Engineer: The target is a TnsA endonuclease N-terminal domain-containing protein from Gammaproteobacteria.

Target sequence: MERDFLVLLDFDLTVDDVLEQPFRIAFRGADGRQRHYTPDFLVEYENGNRVIYEVKYRSNLKDDWASLKPRFRAAIRYAKTNGMRFAIATEVEIRGTSYLANAKFLRPYRDCTPAPAIDEHLIKTLVVLGETTPESLLAAAYWSLDNRIKAVAPLWRLIATRRIHADLYEPLTMTTPIWTTLEDGLG

Starting minibinder sequence: MDISARLVYDFDPDTRSPAAHLYLSVRSDDIDMEIYFFLPADASGRRRHGRRARRRFDSLLSFFRDIF

Predicted starting complex, target first:
Amino acid sequence: MERDFLVLLDFDLTVDDVLEQPFRIAFRGADGRQRHYTPDFLVEYENGNRVIYEVKYRSNLKDDWASLKPRFRAAIRYAKTNGMRFAIATEVEIRGTSYLANAKFLRPYRDCTPAPAIDEHLIKTLVVLGETTPESLLAAAYWSLDNRIKAVAPLWRLIATRRIHADLYEPLTMTTPIWTTLEDGLG
Amino acid sequence: MDISARLVYDFDPDTRSPAAHLYLSVRSDDIDMEIYFFLPADASGRRRHGRRARRRFDSLLSFFRDIF
């Protein structure tokens, strides 16, 4: 589950840095003894916000809450003292939609070399059409099959970089609704 | 026990980050705790996607209330 959370963090364009197992936090356990715990991640966002993340299954939170509570209180205090936020991520939020699978699919396209002429033509065509699908956009933008095929990877890259929008909570296919706004498409 | 909750967006959810947080304040006789939960936000440019974020918010809040 931690690896899947890392996929989401890598796909998130607002994440500047991720540090695994960043530090040990002292706390007093339910038995009164001093103990230590290490959070799973420290994430720094582009706006300077820093968040300590703990990844847990919902079943573990429910079954083990009494034993987890003292360490979570210690993490909250640590975060407050250091100008950070403490947050929990569960499997439902990480895996509960097509979002994780779409992030895994789109990630390699994000790294592809831009094709500026294709990119701008796709964006201009989409602005004229309004909401459409990948299949319909490619057909409107290019009349030849060869040129449509060449535009597929640029289209996925434009979605991965948020110049073209899609509902990433649903499966991403050639028939998924896509759109842009003039500002987001040009930026 | 008192539980209050709100959505927190650090970035414009319509244009930028899929990251949002459910902020929970839990108060009882022996605990006063403020904690966040990760919620993916869809940066889609569609204002109607807020309904999906609200459903995920309600689901997580309902689960957390079942712990207590």

Analyst: All structures and outcomes here come from a structure prediction model, and real binding may differ.

Engineer: The first mutant combines R16H, F37H and A43E. Binder Arg16 forms a salt bridge with target Glu46, Phe37 packs against target Ile88, and loop residue Ala43 grazes target Arg162 and His165. Does this weaken or strengthen the predicted grip?

Analyst: It is predicted to weaken it, and no reliable pose emerges. Losing a charge pair or a hydrophobic contact could matter, but the substitutions cannot be separated. The starting design remains the template, our best so far.

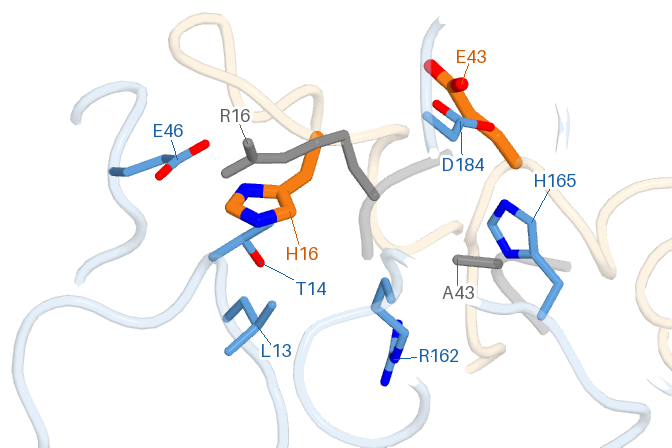
R16H and A43E on the earlier pose near target Glu46, Arg162 and His165, with old side chains gray, new ones orange and target residues blue. Only one of the repeated predictions is pictured each time, with dashes for its possible hydrogen bonds; the discussion ignores those that don't recur across predictions.

Engineer: How do D10E and I31M compare with the template? Loop residue Asp10 pairs with target Arg85, and strand residue Ile31 rests on target Lys69.

Analyst: They probably match it, so neither is kept. Glu10 retains the salt bridge and reaches target Tyr45, Asn47 and Asn49, while Met31 stays on Lys69. Both preserve the original chemistry, which may explain the tie.

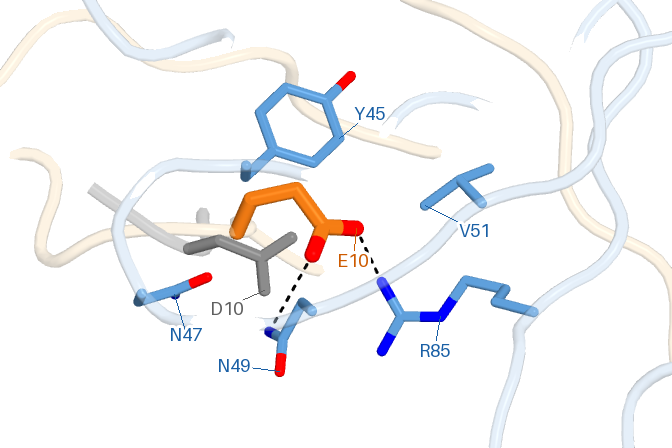
D10E beside target Tyr45, Asn47, Asn49 and Arg85.

Engineer: Strand residue Phe38 packs against target Phe5, Leu8, Tyr53 and Ala89, and pairs backbones with target Ile88. Might the F38Q mutant be expected to bind more poorly?

Analyst: Yes, poorer binding is expected. Gln38 hydrogen-bonds to Tyr53 but loses the packing and backbone pairing. A polar amide seems a poor replacement for a ring in this hydrophobic patch.

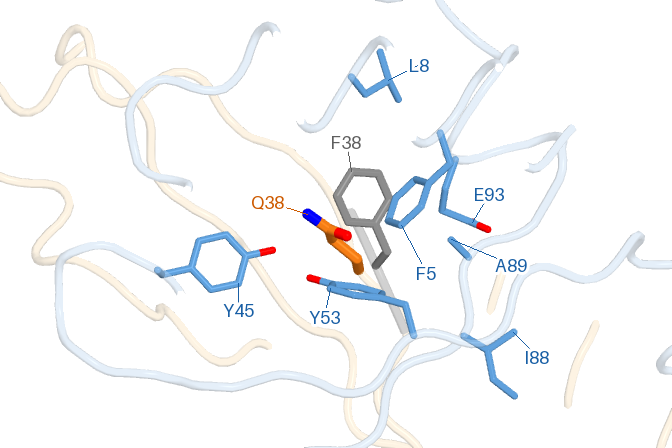
F38Q among target Phe5, Leu8, Tyr53, Ile88 and Ala89.

Engineer: The binder's C-terminal Phe68 lies against target Trp65. Is F68V expected to increase affinity?

Analyst: Yes, an increase is expected, and this becomes the template. Val68 still touches Trp65, and binder Met33 gains packing on target Lys69. The smaller side chain may fit more easily, though the contacts offer no clear explanation.

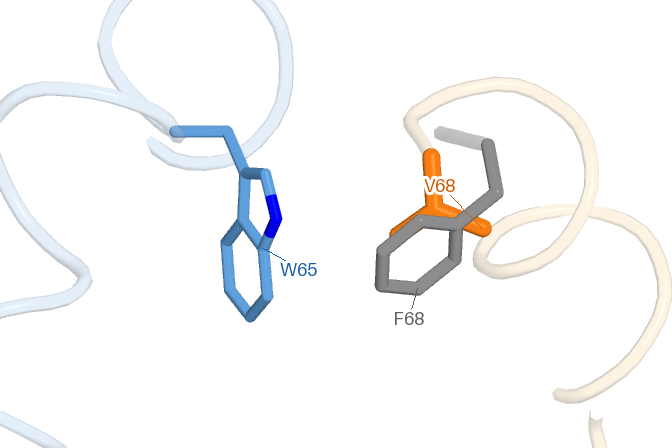
F68V next to target Trp65.

Engineer: Strand residue Ile35 contacts target Ile76, Phe86 and Ile88, and helix residue Ile67 contacts target Leu61, Lys62 and Trp65. What do I35W and I67Y do to the modelled grip?

Analyst: They are predicted to weaken it greatly, leaving no dependable pose. Enlarging both side chains together may crowd the interface, but this mutant cannot assign blame to either.

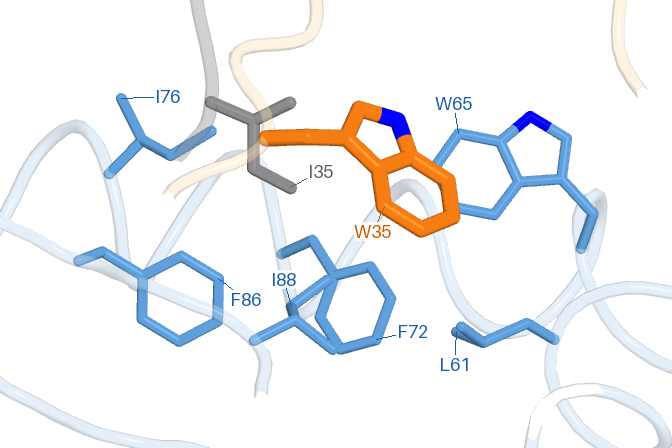
I35W on the earlier pose, near target Trp65, Phe72, Ile76, Phe86 and Ile88.

Engineer: Evaluate D32N with L60I. Strand residue Asp32 makes a backbone hydrogen bond to target Arg73, and helix residue Leu60 packs against target Glu93.

Analyst: This mutant probably underperforms the template. Asn32 has no lasting contact, and Ile60 only brushes target Arg58 and Glu93. Binder Ile35 also slips off target Ile76 and Phe86. Either substitution could be responsible.

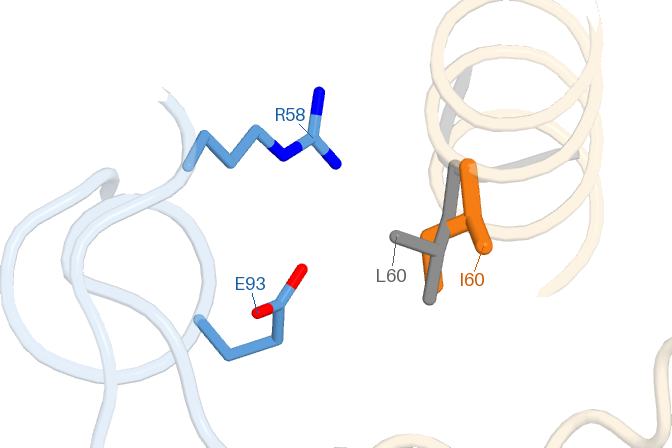
L60I near target Arg58 and Glu93.

Engineer: Is the mutant with F11L and D32S predicted to bind more poorly? Loop residue Phe11 touches target Tyr45 and Asn47, and Asp32 has its bond to Arg73.

Analyst: Yes, weaker binding is predicted. Leu11 keeps only Tyr45, and Ser32 loses Arg73. Both mutants lacking the acid at position 32 drop that bond, which hints at a shared cause without isolating it.

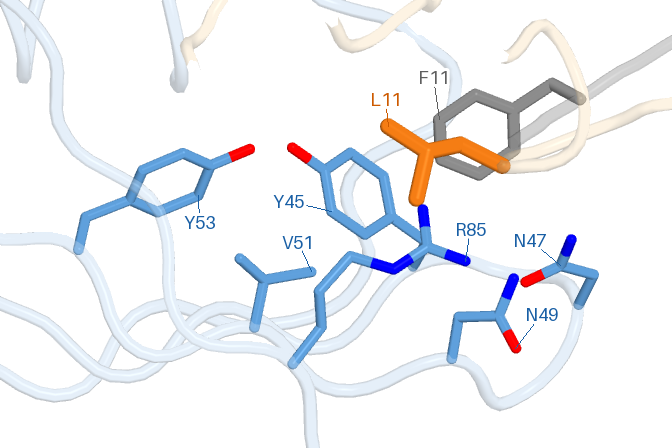
F11L near target Tyr45 and Asn47.

Engineer: Strand residue Tyr36 lies over target Arg85 and Ala87 and pairs backbones with target Ile88. Is Y36H expected to raise affinity?

Analyst: No, a decrease is expected. His36 keeps those contacts, but packing disappears elsewhere, including binder Phe11 on target Tyr45 and binder Ile35 on target Ile76. Perhaps the larger ring seats the strand better, though the local contacts do not show why.

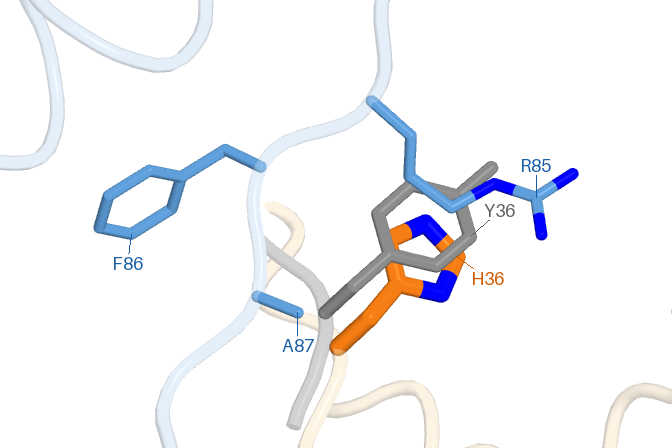
Y36H beside target Arg85, Phe86 and Ala87.

Engineer: Do F38V and F63Y loosen or tighten the predicted grip? Phe38 fills the patch by target Phe5 and Leu8, and helix residue Phe63 rests on target Arg58 and Leu61.

Analyst: The prediction is a much looser grip. Val38 keeps the backbone pairing but no longer reaches Phe5 or Leu8. Tyr63 gives up Leu61 and hydrogen-bonds to the backbone of target Arg58 and Ser59. Lost hydrophobic packing at either site is a plausible cause.

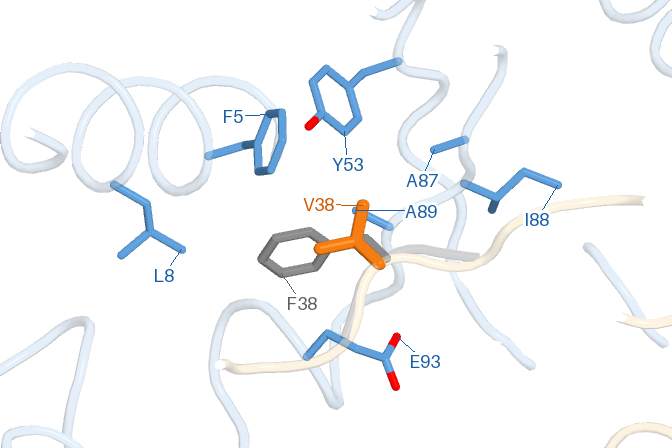
F38V among target Phe5, Leu8, Tyr53, Ile88 and Ala89.

Engineer: How does D10Q with F37W compare? Asp10 has a backbone hydrogen bond to target Asn47 and its salt bridge to Arg85, while Phe37 touches target Ile88.

Analyst: It probably falls below the template. Gln10 holds no steady contact, while Trp37 keeps Ile88 and adds target Glu93. The binder shifts, and its Phe11 leaves target Tyr45 and Asn47. That loop's detachment may be the cost, whichever substitution drives it.

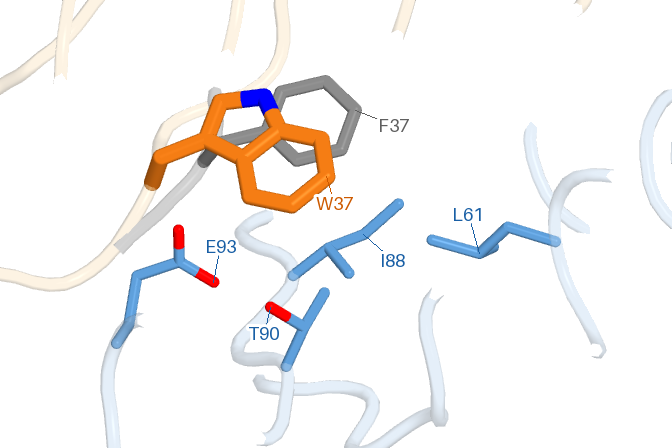
F37W near target Leu61, Ile88, Thr90 and Glu93.

Engineer: D32R alone replaces the aspartate bonded to target Arg73. Might this mutant be expected to bind more poorly?

Analyst: Yes, poorer binding is expected. Arg32 makes no stable contact. Asparagine, serine and arginine all lose the bond, so a negative charge probably helps hold this part of the strand near the positive Arg73.

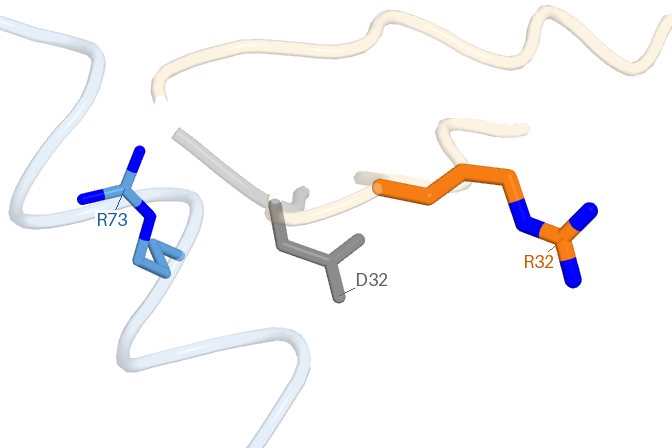
D32R near target Arg73.

Engineer: Loop residue Asp42 only skims target Tyr169. Is D42E expected to increase affinity?

Analyst: No, little change is expected, and the template stays. Glu42 merely grazes target Tyr99, Leu168 and Tyr169. A longer acid apparently finds nothing useful here.

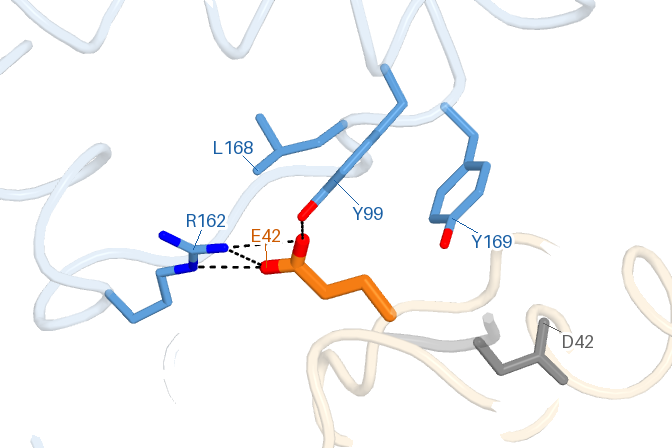
D42E near target Tyr99, Leu168 and Tyr169.

Engineer: What happens to the modelled grip with F38E and R52H? Phe38 occupies its hydrophobic patch, while helix residue Arg52 forms salt bridges with target Asp167 and Glu170 and touches target Tyr169.

Analyst: It is predicted to weaken sharply. The pose shifts, leaving Glu38 out of the patch, faintly touching target Thr14 and Tyr45. His52 hydrogen-bonds to Asp167 and packs against Tyr169 and Glu170, without the salt bridges. Burying a charge at position 38 is probably costly, consistent with F38Q, although R52H may contribute.

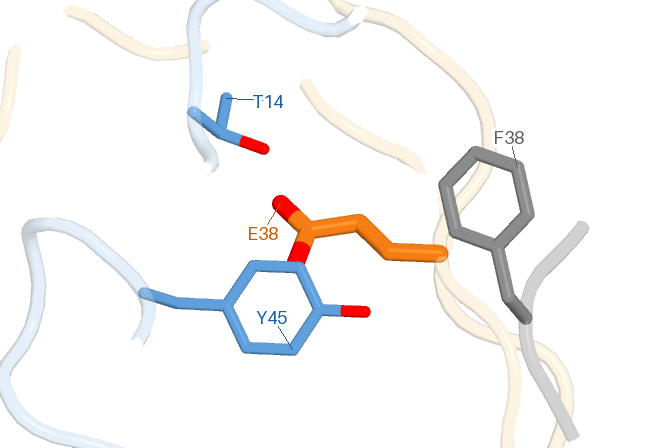
F38E near target Thr14 and Tyr45, with the old binder laid onto the new pose.

Engineer: Evaluate D10L with I35W. Asp10 bonds to target Asn47 and Arg85, and Ile35 sits against target Ile76, Phe86 and Ile88.

Analyst: The pair probably outperforms the template and replaces it. Leu10 trades the salt bridge for packing on target Tyr45 and Asn49, with backbone hydrogen bonds to Asn47 and Asn49. Trp35 spans target Trp65, Ile76 and Ile88, so its broad ring may cover this hydrophobic surface better. Neither earns sole credit, but the earlier setback with I35W now seems to involve I67Y or the absence of Leu10.

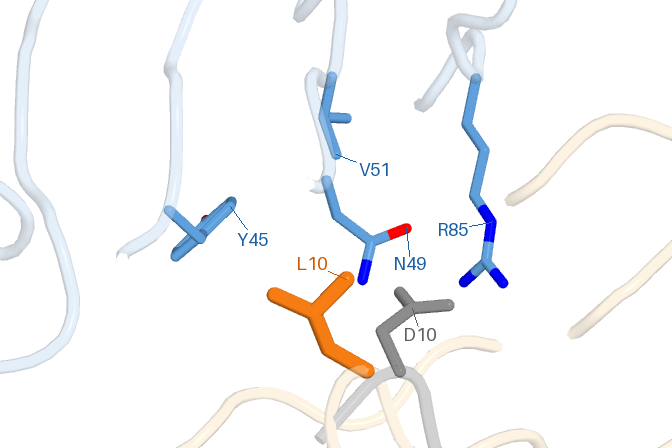
D10L beside target Tyr45, Asn49, Val51 and Arg85.

Engineer: Is the mutant with M33E, D42Q and R47P predicted to bind more poorly? Strand residue Met33 packs against target Arg73, Ile76 and Arg77, Asp42 skims target Tyr169, and helix residue Arg47 has no regular partner.

Analyst: No, it is predicted to bind better, and all three substitutions are carried forward. In a shifted pose, Glu33 forms salt bridges with target Lys69 and Arg73. Gln42 packs against Tyr169 and makes a backbone hydrogen bond to it, while Pro47 stays off the target. An acid facing basic residues is an appealing explanation, but its effect is not isolated.

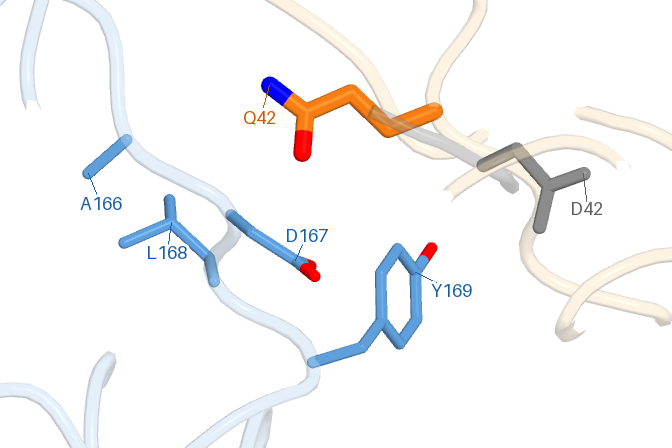
D42Q beside target Asp167, Leu168 and Tyr169.

Engineer: Are L10Y, F37A and R56E expected to raise affinity? Leu10 contacts target Tyr45, Asn47 and Asn49, Phe37 touches target Ile88, and helix residue Arg56 leans on target Tyr169.

Analyst: No, a large decrease is expected, with no trustworthy pose. Added bulk at position 10, lost packing at 37, or a new acid near target Asp167 and Glu170 could each contribute.

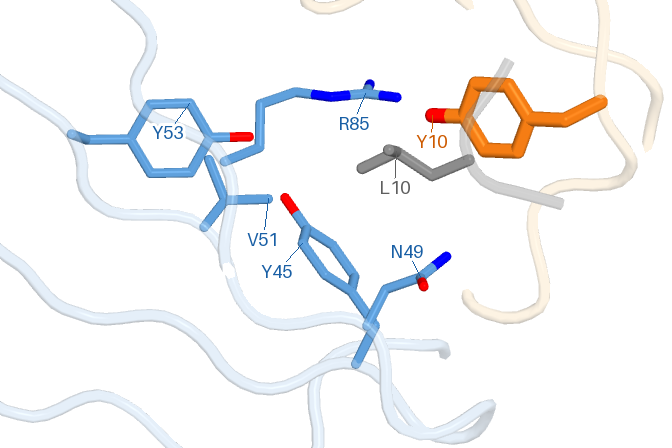
L10Y on the earlier pose, near target Tyr45, Asn49, Val51 and Arg85.

Engineer: Do F11N and R52T weaken or strengthen the predicted grip? Phe11 packs against target Thr14, Tyr45, Glu46 and Asn47, and Arg52 pairs with target Asp167 and Glu170.

Analyst: They are predicted to strengthen it, giving a new template. Asn11 hydrogen-bonds to Thr14 and keeps Tyr45, while binder Asp12 gains a hydrogen bond to Asn47. Thr52 has no steady contact, so those salt bridges appear dispensable here. A small polar residue may suit the target's polar loops, though either substitution could supply the gain.

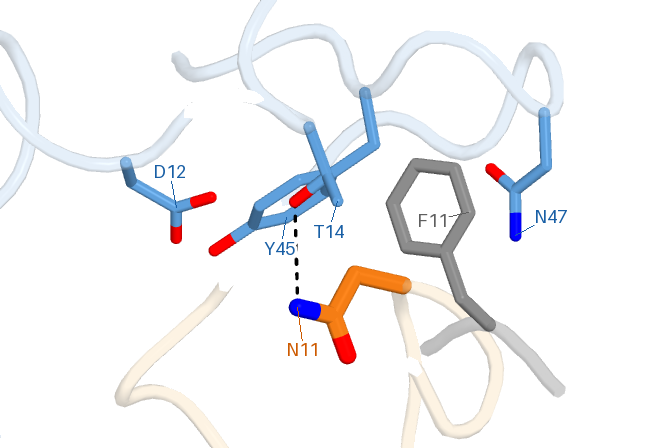
F11N near target Asp12, Thr14, Tyr45 and Asn47, with the old binder laid onto the new pose.

Engineer: Leu10 now packs against target Val51 and Arg85, with backbone hydrogen bonds to target Asn47 and Asn49. How does L10F compare?

Analyst: It probably underperforms the template. Phe10 keeps the same partners, but binder Asp12 loses target Asn47, and binder Tyr36 loses a hydrogen bond to Arg85. The ring may disturb its neighbours, which would also fit the mutant containing L10Y.

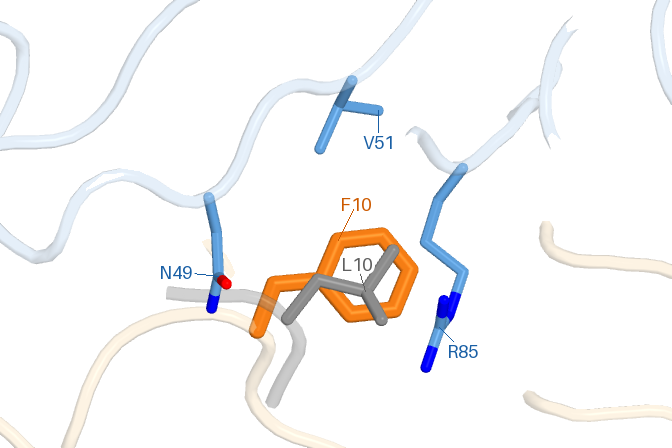
L10F beside target Asn49, Val51 and Arg85.

Engineer: Which design is best overall?

Analyst: The one carrying D10L, F11N, M33E, I35W, D42Q, R47P, R52T and F68V. It is predicted to bind far better than the start, with a confidently modelled interface.

Its sequence: MDISARLVYLNDPDTRSPAAHLYLSVRSDDIDEEWYFFLPAQASGRPRHGRTARRRFDSLLSFFRDIV

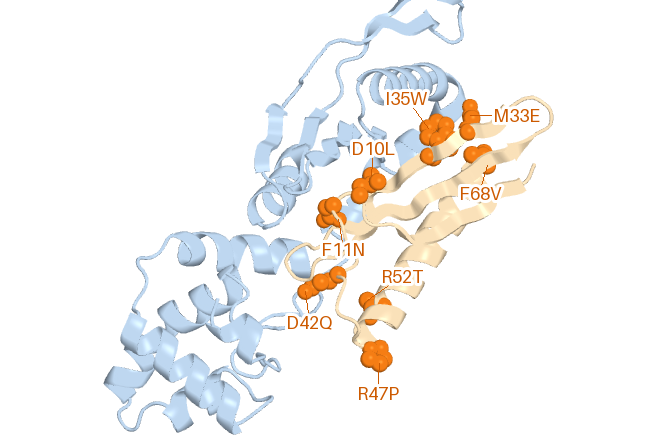
The final complex, with the target pale blue, the binder pale orange and side chains that differ from the start as orange spheres.

Engineer: What does this target want from a binder?

Analyst: The predictions favor a strand that pairs backbones with target Ile88 and presents large hydrophobic side chains. Binder Phe38 covers target Phe5, Leu8, Ala89 and Ile94, while Trp35 reaches target Trp65, Phe72 and Ile76. Between them, Tyr36 lies over target Arg85 and Phe37 touches Ile88. On the binder's helix and tail, Phe63, Phe64, Ile67 and the smaller Val68 cover the target surface around Leu61 and Trp65.

Around that core, they favor acids at binder positions 32 and 33 near target Arg73, leucine at 10, and polar Asn11 and Gln42 by target Thr14 and Tyr169. Support for positions 11, 33, 35 and 42 rests on combined substitutions. The clearest things to avoid are a polar residue at 38, histidine at 36, a positive charge at 32 and an aromatic ring at 10.